# Substitutions in a nanobody against a ferritin-like domain-containing protein

The target, a ferritin-like domain-containing protein from Nitrospirota: MPELNAVQGLLQGLLIEERQLSSAYTAYLPLLHPPVLREKIRGWVGEGWKHIEALEKEIEKRGAVAGRSAAPAPTDPASDETHDLLDFFFQKEERLYYSYQEALKRTEAEDLRSLLFRHLEEQKGHIAGIQNLYAEFLYY

The starting nanobody, numbered sequentially along its chain: QVQLQESGGGLVQAGGSLRLSCAASGNIDSLNAMGWYRQAPGKEREFVAAIISSGDTVYADSVKGRFTISRDNAKNTVYLQMNSLKPEDTAVYYCASHYGAYWGQGTQVTVSS

Structure prediction before any mutation:
């Protein structure tokens, strides 16, 4: 049985990264052009909020407070050009996907594994979605 | 359908303060992920500050420590308290909601030296 502290560390780390992604979208999605791209991405942001809520509940079920790591200064995109904003979002989505993948490898409890797998699959969908936006709007 | 109306802009001397308001109306569920953006003449619109449903806030580096975003859900209003204003803060300030689906028409802030 994994130690409570090890599982807490995984969940808190994922929560930090989900919040960083949510902050990035909050700050910079309104600057993405053309506006139709904002609409295509907005559903993914909603899924991110559900991920945050689920992780907070799992942390609280295990007797801890969902931590606030030192609030990171938002890393800025290279520019507000569409391709730089999409790169910015893609890198954060990819990092989060990787973090879920690693957490899933380290998790044995079946109910928690199911939650992590659902989140992983949604992050994969966001990554594929950004790749499709590149193809549709930037590269053909 | 959401409508956003900014107010509180004006002319102020460097070092002064202004408080901007953004009132939301229409088919709103909540003030999720509202933010302030600004555009100086001849420049692109840039991020200033945002507040999300949890109450967490995000600030551009250029305004950290000087600007504070807050909200009043009962009034469907988001505020931007701007202190220690600099001439570089001169711009039209816009609020946005729903990740940029809705924008206000803007309020002018002019900071004289």
């Amino acid at each position: 049985m994994p130690e409570l502290n090890a599982v807490q560390g995984l969940l808190q780390g994922l929560l930090i990264e989900e919040r960083q992604l949510s902050s990035a979208y909050t700050a910079y999605l309104p600057l993405l052009h053309p506006p139709v791209l904002r609409e295509k991405i907005r559903g993914w942001v909603g899924e991110g909020w559900k991920h945050i809520e689920a992780l907070e509940k799992e942390i609280e079920k295990r007797g801890a407070v969902a931590g606030r790591s030192a609030a990171p200064a938002p890393t800025d995109p290279a520019s507000d050009e569409t391709h730089d904003l999409l790169d910015f979002f893609f890198q954060k989505e990819e990092r989060l996907y990787y973090s879920y993948q690693e957490a899933l490898k380290r998790t044995e409890a079946e109910d928690l594994r199911s939650l992590l797998f659902r989140h992983l699959e949604e992050q994969k969908g966001h990554i594929a979605g950004i790749q499709n936006l590149y193809a549709e709007f930037l590269y053909y | 359908q959401v409508q956003l109306q900014e107010s509180g802009g004006g002319l102020v001397q460097a070092g002064g303060s202004l408080r901007l308001s953004c009132a939301a109306s229409g088919n709103i569920d909540s003030l999720n992920a509202m933010g302030w953006y600004r555009q100086a003449p001849g420049k692109e619109r840039e991020f200033v500050a945002a507040i999300i449903s949890s109450g967490d806030t995000v600030y551009a580096d250029s305004v950290k420590g000087r600007f504070t975003i807050s909200r009043d859900n009962a009034k469907n209003t988001v505020y931007l308290q701007m202190n220690s204003l600099k001439p570089e803060d001169t711009a039209v300030y816009y609020c946005a909601s729903h990740y940029g689906a809705y924008w206000g028409q803007g309020t002018q802030v002019t900071v004289s030296s």

All structures and binding effects here are computed estimates that await experimental confirmation.

## I to R at position 52, H to P at 98, Y to L at 99

Q: Binder I52 rests on target T26, and binder H98 grazes target R42. Binder Y99 lies against target Y25, T26, L29, R42 and V45 and hydrogen-bonds to W49. Would you expect these substitutions to destabilise the complex?

A: Yes, it is likely much less stable. No reliable pose emerges, perhaps because a buried charge or rigid proline fits poorly. The starting design remains the incumbent.

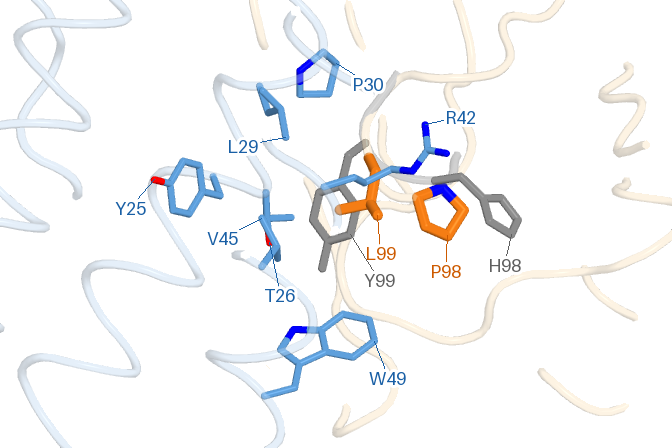
Y to L at position 99 and H to P at 98, overlaid on the earlier pose (old gray, new orange), with target T26, R42 and W49 (blue). These views use one predicted model apiece and draw its polar contacts as dashes; the text goes by what most predictions agree on, which may be fewer bonds.

## Y to F at position 59, A to Q at 96

Q: Neither binder residue steadily touches the target. True or false: this variant would outperform the incumbent.

A: False, it is predicted to underperform badly and cannot be placed reliably. The contacts do not explain why.

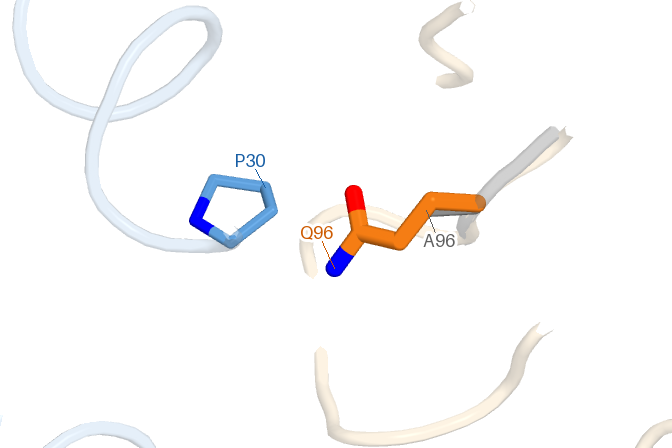
A to Q at position 96, overlaid on the earlier pose, with target P30.

## N to H at position 32, G to A at 55, V to H at 58

Q: Binder N32 and G55 lack steady contacts, while V58 rests on target P74. Describe the binding consequence.

A: Improvement, predicted to be large, so all three substitutions carry forward. Binder H58 keeps target P74 and adds hydrogen bonds to S23 and D76. Binder H32 meets target W49, binder I52 gains target S23, and binder A55 stays unengaged. Histidine can both pack and hydrogen-bond, which plausibly suits these partners, though no substitution is tested alone.

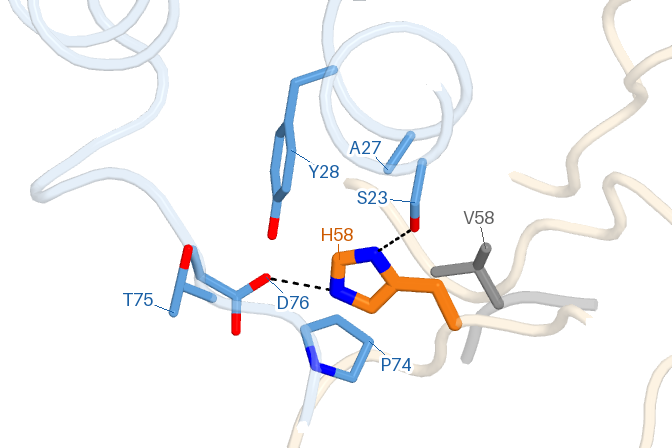
V to H at position 58, with target S23, P74 and D76.

## A to E at position 96, Y to K at 99, G to S at 100

Q: Binder A96 and G100 graze target P30, the glycine also R38. Binder Y99 covers the patch around target R42. Does this variant bind less well than the incumbent?

A: Yes, far less well in the prediction, with no dependable pose. Lysine may repel target R42, or the larger residues may crowd P30.

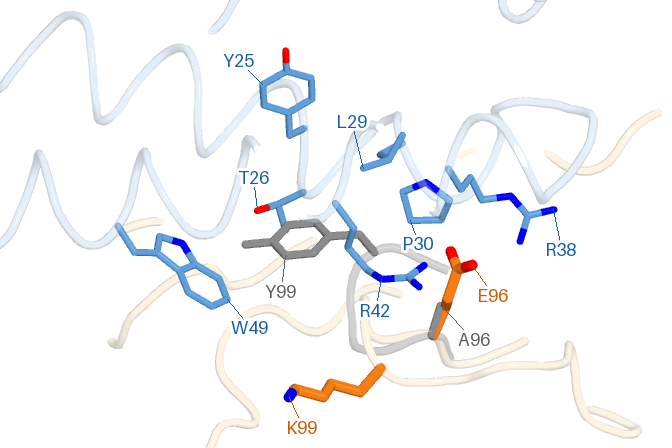
Y to K at position 99 and A to E at 96, overlaid on the earlier pose, with target P30 and R42.

## D to F at position 56, A to H at 101

Q: Binder D56 and A101 brush target R19 and R42, respectively. Would you expect a less stable complex?

A: Yes, it is likely strongly destabilised, and its arrangement is uncertain. Removing a negative charge near target R19 may contribute.

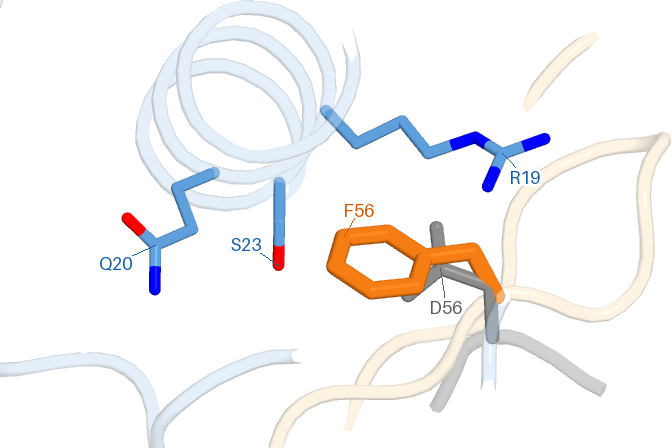
D to F at position 56, with target R19, Q20 and S23.

## H to P at position 98, A to H at 101

Q: Both binder residues lightly touch target R42. True or false: this variant would outbind the incumbent.

A: False, it is expected to fall far short. Binder H101 hydrogen-bonds to target E39, but binder P98 only skims the surface. Binder Y37 and R45 lose packing against target A27 and L31, and binder H58 loses its bond to target S23. Proline may reshape the CDR3 loop and shift the whole binder.

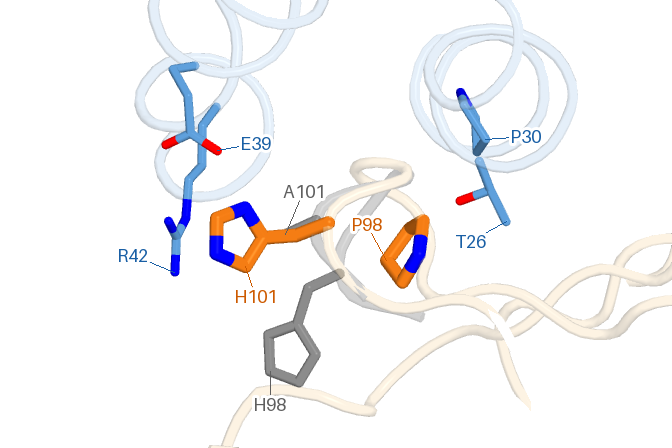
H to P at position 98 and A to H at 101, with target E39 and R42.

## A to P at position 50, A to M at 96, Y to A at 99

Q: Binder A50 sits against target T26 and A27, binder A96 grazes target P30, and binder Y99 covers the target's L29 and V45 patch. Which word describes the binding consequence?

A: Decline, predicted to be steep, with no trustworthy pose. Alanine probably leaves that patch bare, and proline may distort the binder's strand.

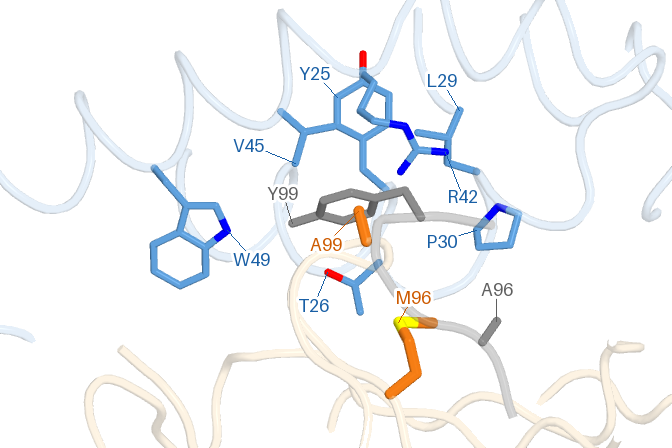
Y to A at position 99 and A to M at 96, with target L29, P30 and V45.

## H to Y at position 32, A to G at 50, Y to F at 99

Q: Binder H32 leans on target W49, to which binder Y99 hydrogen-bonds. Binder A50 meets target T26 and A27. Does this variant bind less well?

A: Yes, modelled binding is far weaker, despite a salt bridge from binder D56 to target R19. Binder F99 keeps the ring's packing without its hydrogen bond, Y32 disengages, and G50 only grazes target T26. Releasing target W49 may be costly.

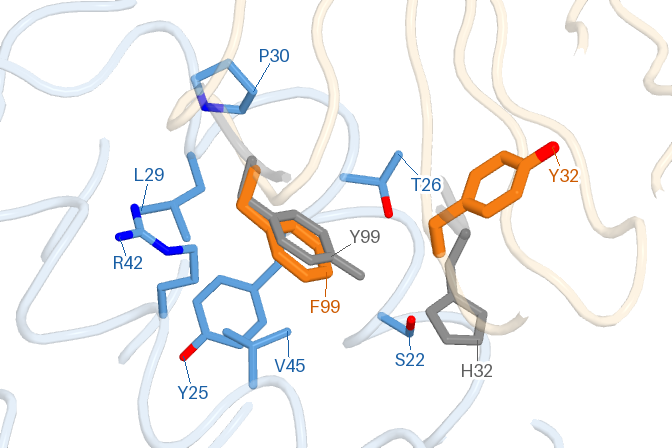
Y to F at position 99 and H to Y at 32, with target T26, L29 and V45.

## I to V at position 51, Y to V at 99, A to W at 101

Q: Binder I51 and A101 brush target T26 and R42, respectively, while binder Y99 reaches from target Y25 to W49. Would you expect destabilisation?

A: Yes, a large loss is likely. Binder W101 lies against target E39 and R42, but binder V51 loses touch and V99 retains only target L29 and R42. Valine may be too short to span the patch.

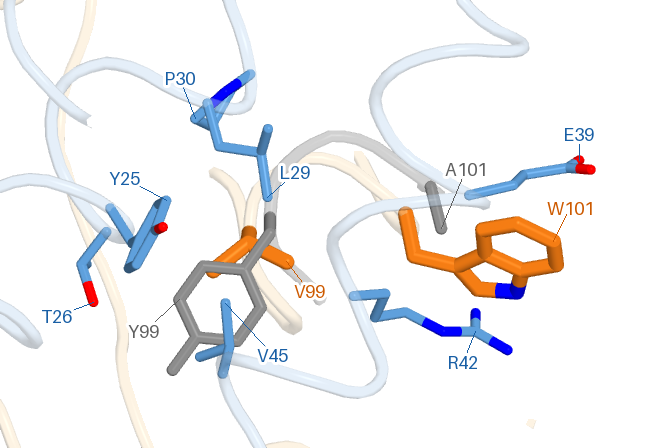
Y to V at position 99 and A to W at 101, with target L29, E39 and R42.

## S to K at position 53, Y to E at 99

Q: Binder S53 has no steady partner. Binder Y99 contacts target Y25, T26, L29, R42, V45 and W49. True or false: this variant would outperform the incumbent.

A: True, it is predicted to bind better, and both substitutions carry forward. Binder E99 packs against target L29, R42, V45 and W49, the binder's H98 backbone hydrogen-bonds to target R42, and binder K53 makes no steady contact. Glutamate may complement the arginine's charge while still reaching the tryptophan, but its effect cannot be separated from lysine's.

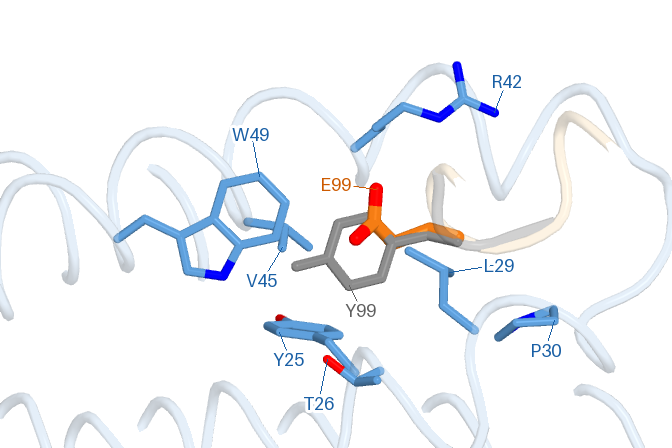
Y to E at position 99, with target L29, R42, V45 and W49.

## A to Q at position 33, D to F at 56, A to H at 101

Q: Binder A33 rests on target T26, binder D56 now forms a salt bridge with target R19, and binder A101 grazes target R42. Give the binding consequence.

A: Decline, computed to be large. Binder Q33 and H101 hydrogen-bond to target W49 and E39, respectively, while binder F56 merely lies against target R19. The lost salt bridge may contribute.

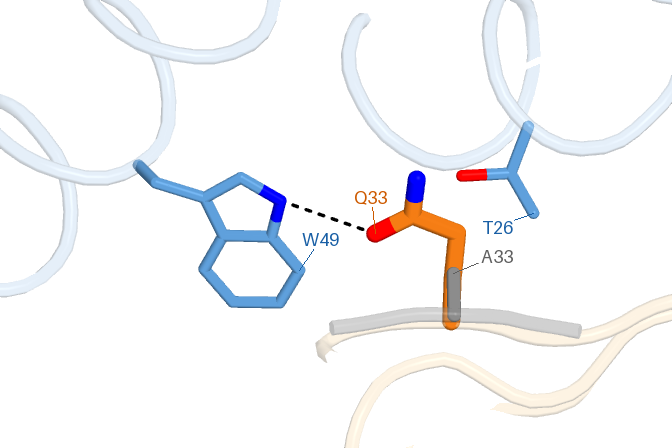
A to Q at position 33, with target T26 and W49.

## A to Q at position 33, A to H at 101

Q: Binder A33 meets target T26, and binder A101 brushes target R42. With binder D56 retained, does this variant bind less well than the incumbent?

A: Yes, predicted binding is far weaker, so this pair suffices for a loss. Binder H101 bonds to target E39 and binder K53 pairs with target E53, but binder Q33 makes only glancing contacts and H32 leaves target W49. Glutamine may crowd a site suited to alanine.

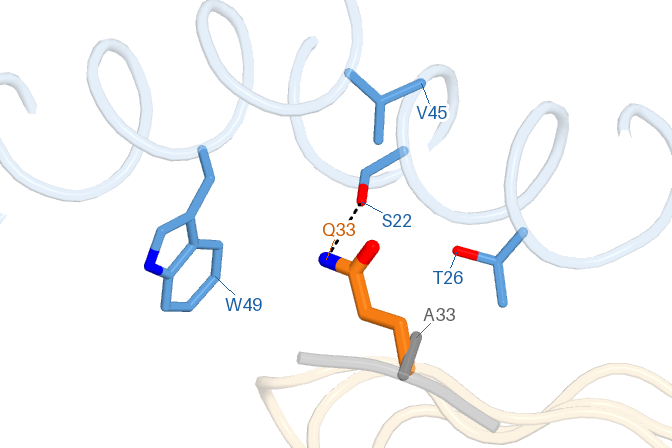
A to Q at position 33, with target S22, T26, V45 and W49.

## I to E at position 52, A to H at 101

Q: Binder I52 covers target S22, S23 and T26, and binder A101 skims target R42. Would you expect these substitutions to destabilise the complex?

A: Yes, likely severely, and no convincing pose emerges. Burying glutamate may be costly, though binder H101 also recurs in weaker variants.

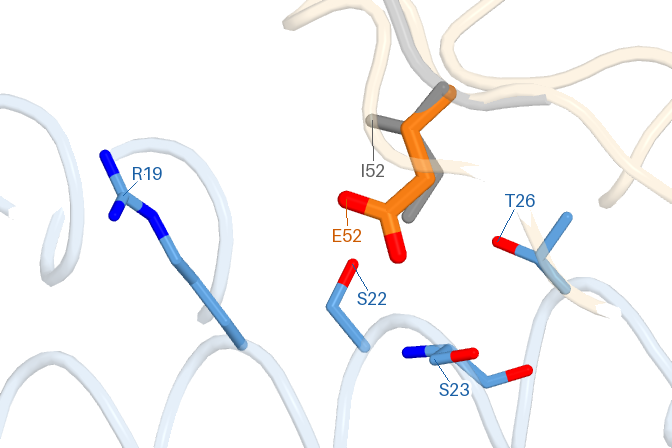
I to E at position 52, overlaid on the earlier pose, with target S22, S23 and T26.

## D to F at position 56, H to P at 98

Q: Binder D56 pairs with target R19, and the binder's H98 backbone bonds to target R42. True or false: this variant would outbind the incumbent.

A: False, it is expected to bind far worse. Binder F56 trades the salt bridge for packing, P98 disengages, and Y37 and H58 lose packing against target A27. Giving up both polar links to arginines probably loosens the interface.

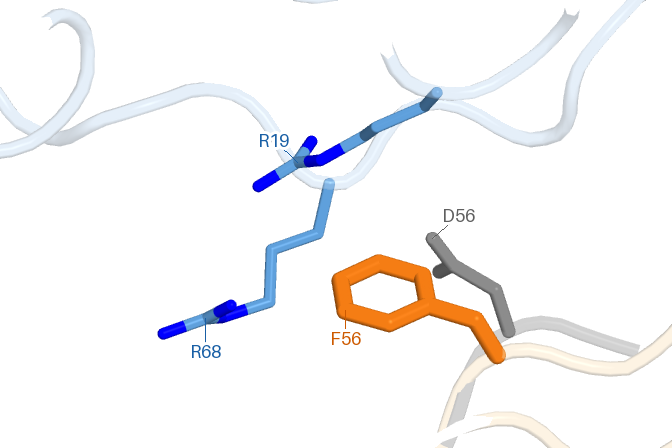
D to F at position 56, with target R19 and R68.

## A to Q at position 33, I to E at 52, H to P at 98

Q: Binder A33 and I52 share target T26, the isoleucine also covering S22 and S23. Binder H98 bonds to target R42. What is the binding consequence?

A: Decline, and a large one by prediction. Binder Q33 hydrogen-bonds to target T26 and W49, and binder E52 to target S22, S23 and T26, while binder P98 loses the arginine bond. The new bonds may not repay the cost of stripping water from polar groups.

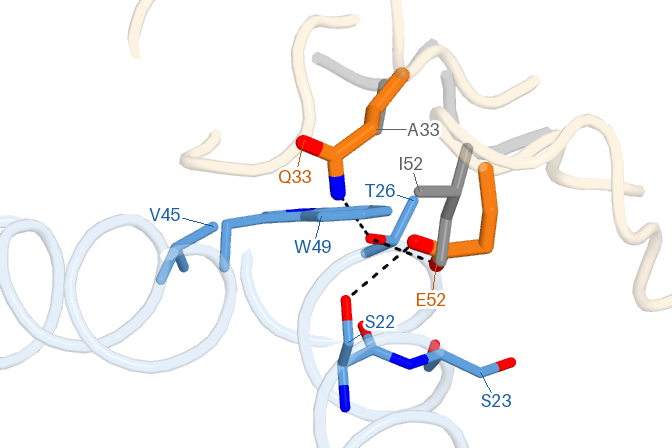
I to E at position 52 and A to Q at 33, with target S22, T26 and W49.

## H to V at position 32, I to W at 52, H to G at 58

Q: Binder H32 touches target W49, and binder I52 target S22, S23 and T26. Binder H58 engages target S23, A27, P74 and D76. Does this variant bind less well?

A: Yes, modelled binding drops sharply, without a reliable pose. Glycine cannot supply histidine's side-chain bonds, and tryptophan may be too bulky.

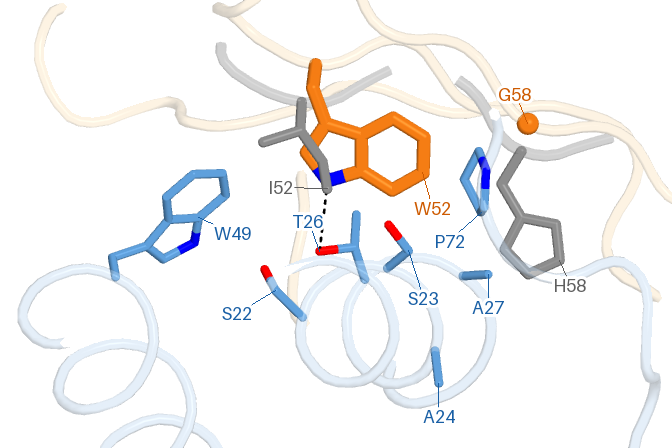
I to W at position 52 and H to G at 58, with target S23, T26 and A27.

## What this target wants from a binder

The best design, predicted to bind far better than the start: QVQLQESGGGLVQAGGSLRLSCAASGNIDSLHAMGWYRQAPGKEREFVAAIIKSADTHYADSVKGRFTISRDNAKNTVYLQMNSLKPEDTAVYYCASHEGAYWGQGTQVTVSS

It carries N to H at position 32, S to K at 53, G to A at 55, V to H at 58 and Y to E at 99.

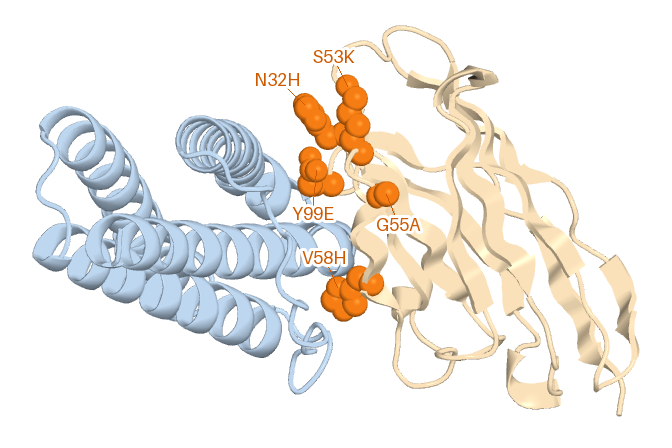
The final complex, target pale blue and binder pale orange, with side chains changed from the start as orange spheres.

The predictions favor keeping binder framework residues Y37, R45, F47 and W103 against the target stretch from T26 to L31, although these are never varied. In the binder's loops, they favor compact nonpolar A33 and I52 against target T26, histidine at 32 against target W49, and histidine at 58 bonding to target S23 and D76. Acidic binder D56 and E99 appear to suit target R19 and R42, with position 99 long enough to reach target W49.

In the binder, they disfavor proline at 98, larger residues at 33, 96 and 101, charge or bulk at 52, and phenylalanine at 56, even where new contacts form. Because the substitutions come in groups, each preference remains an inference.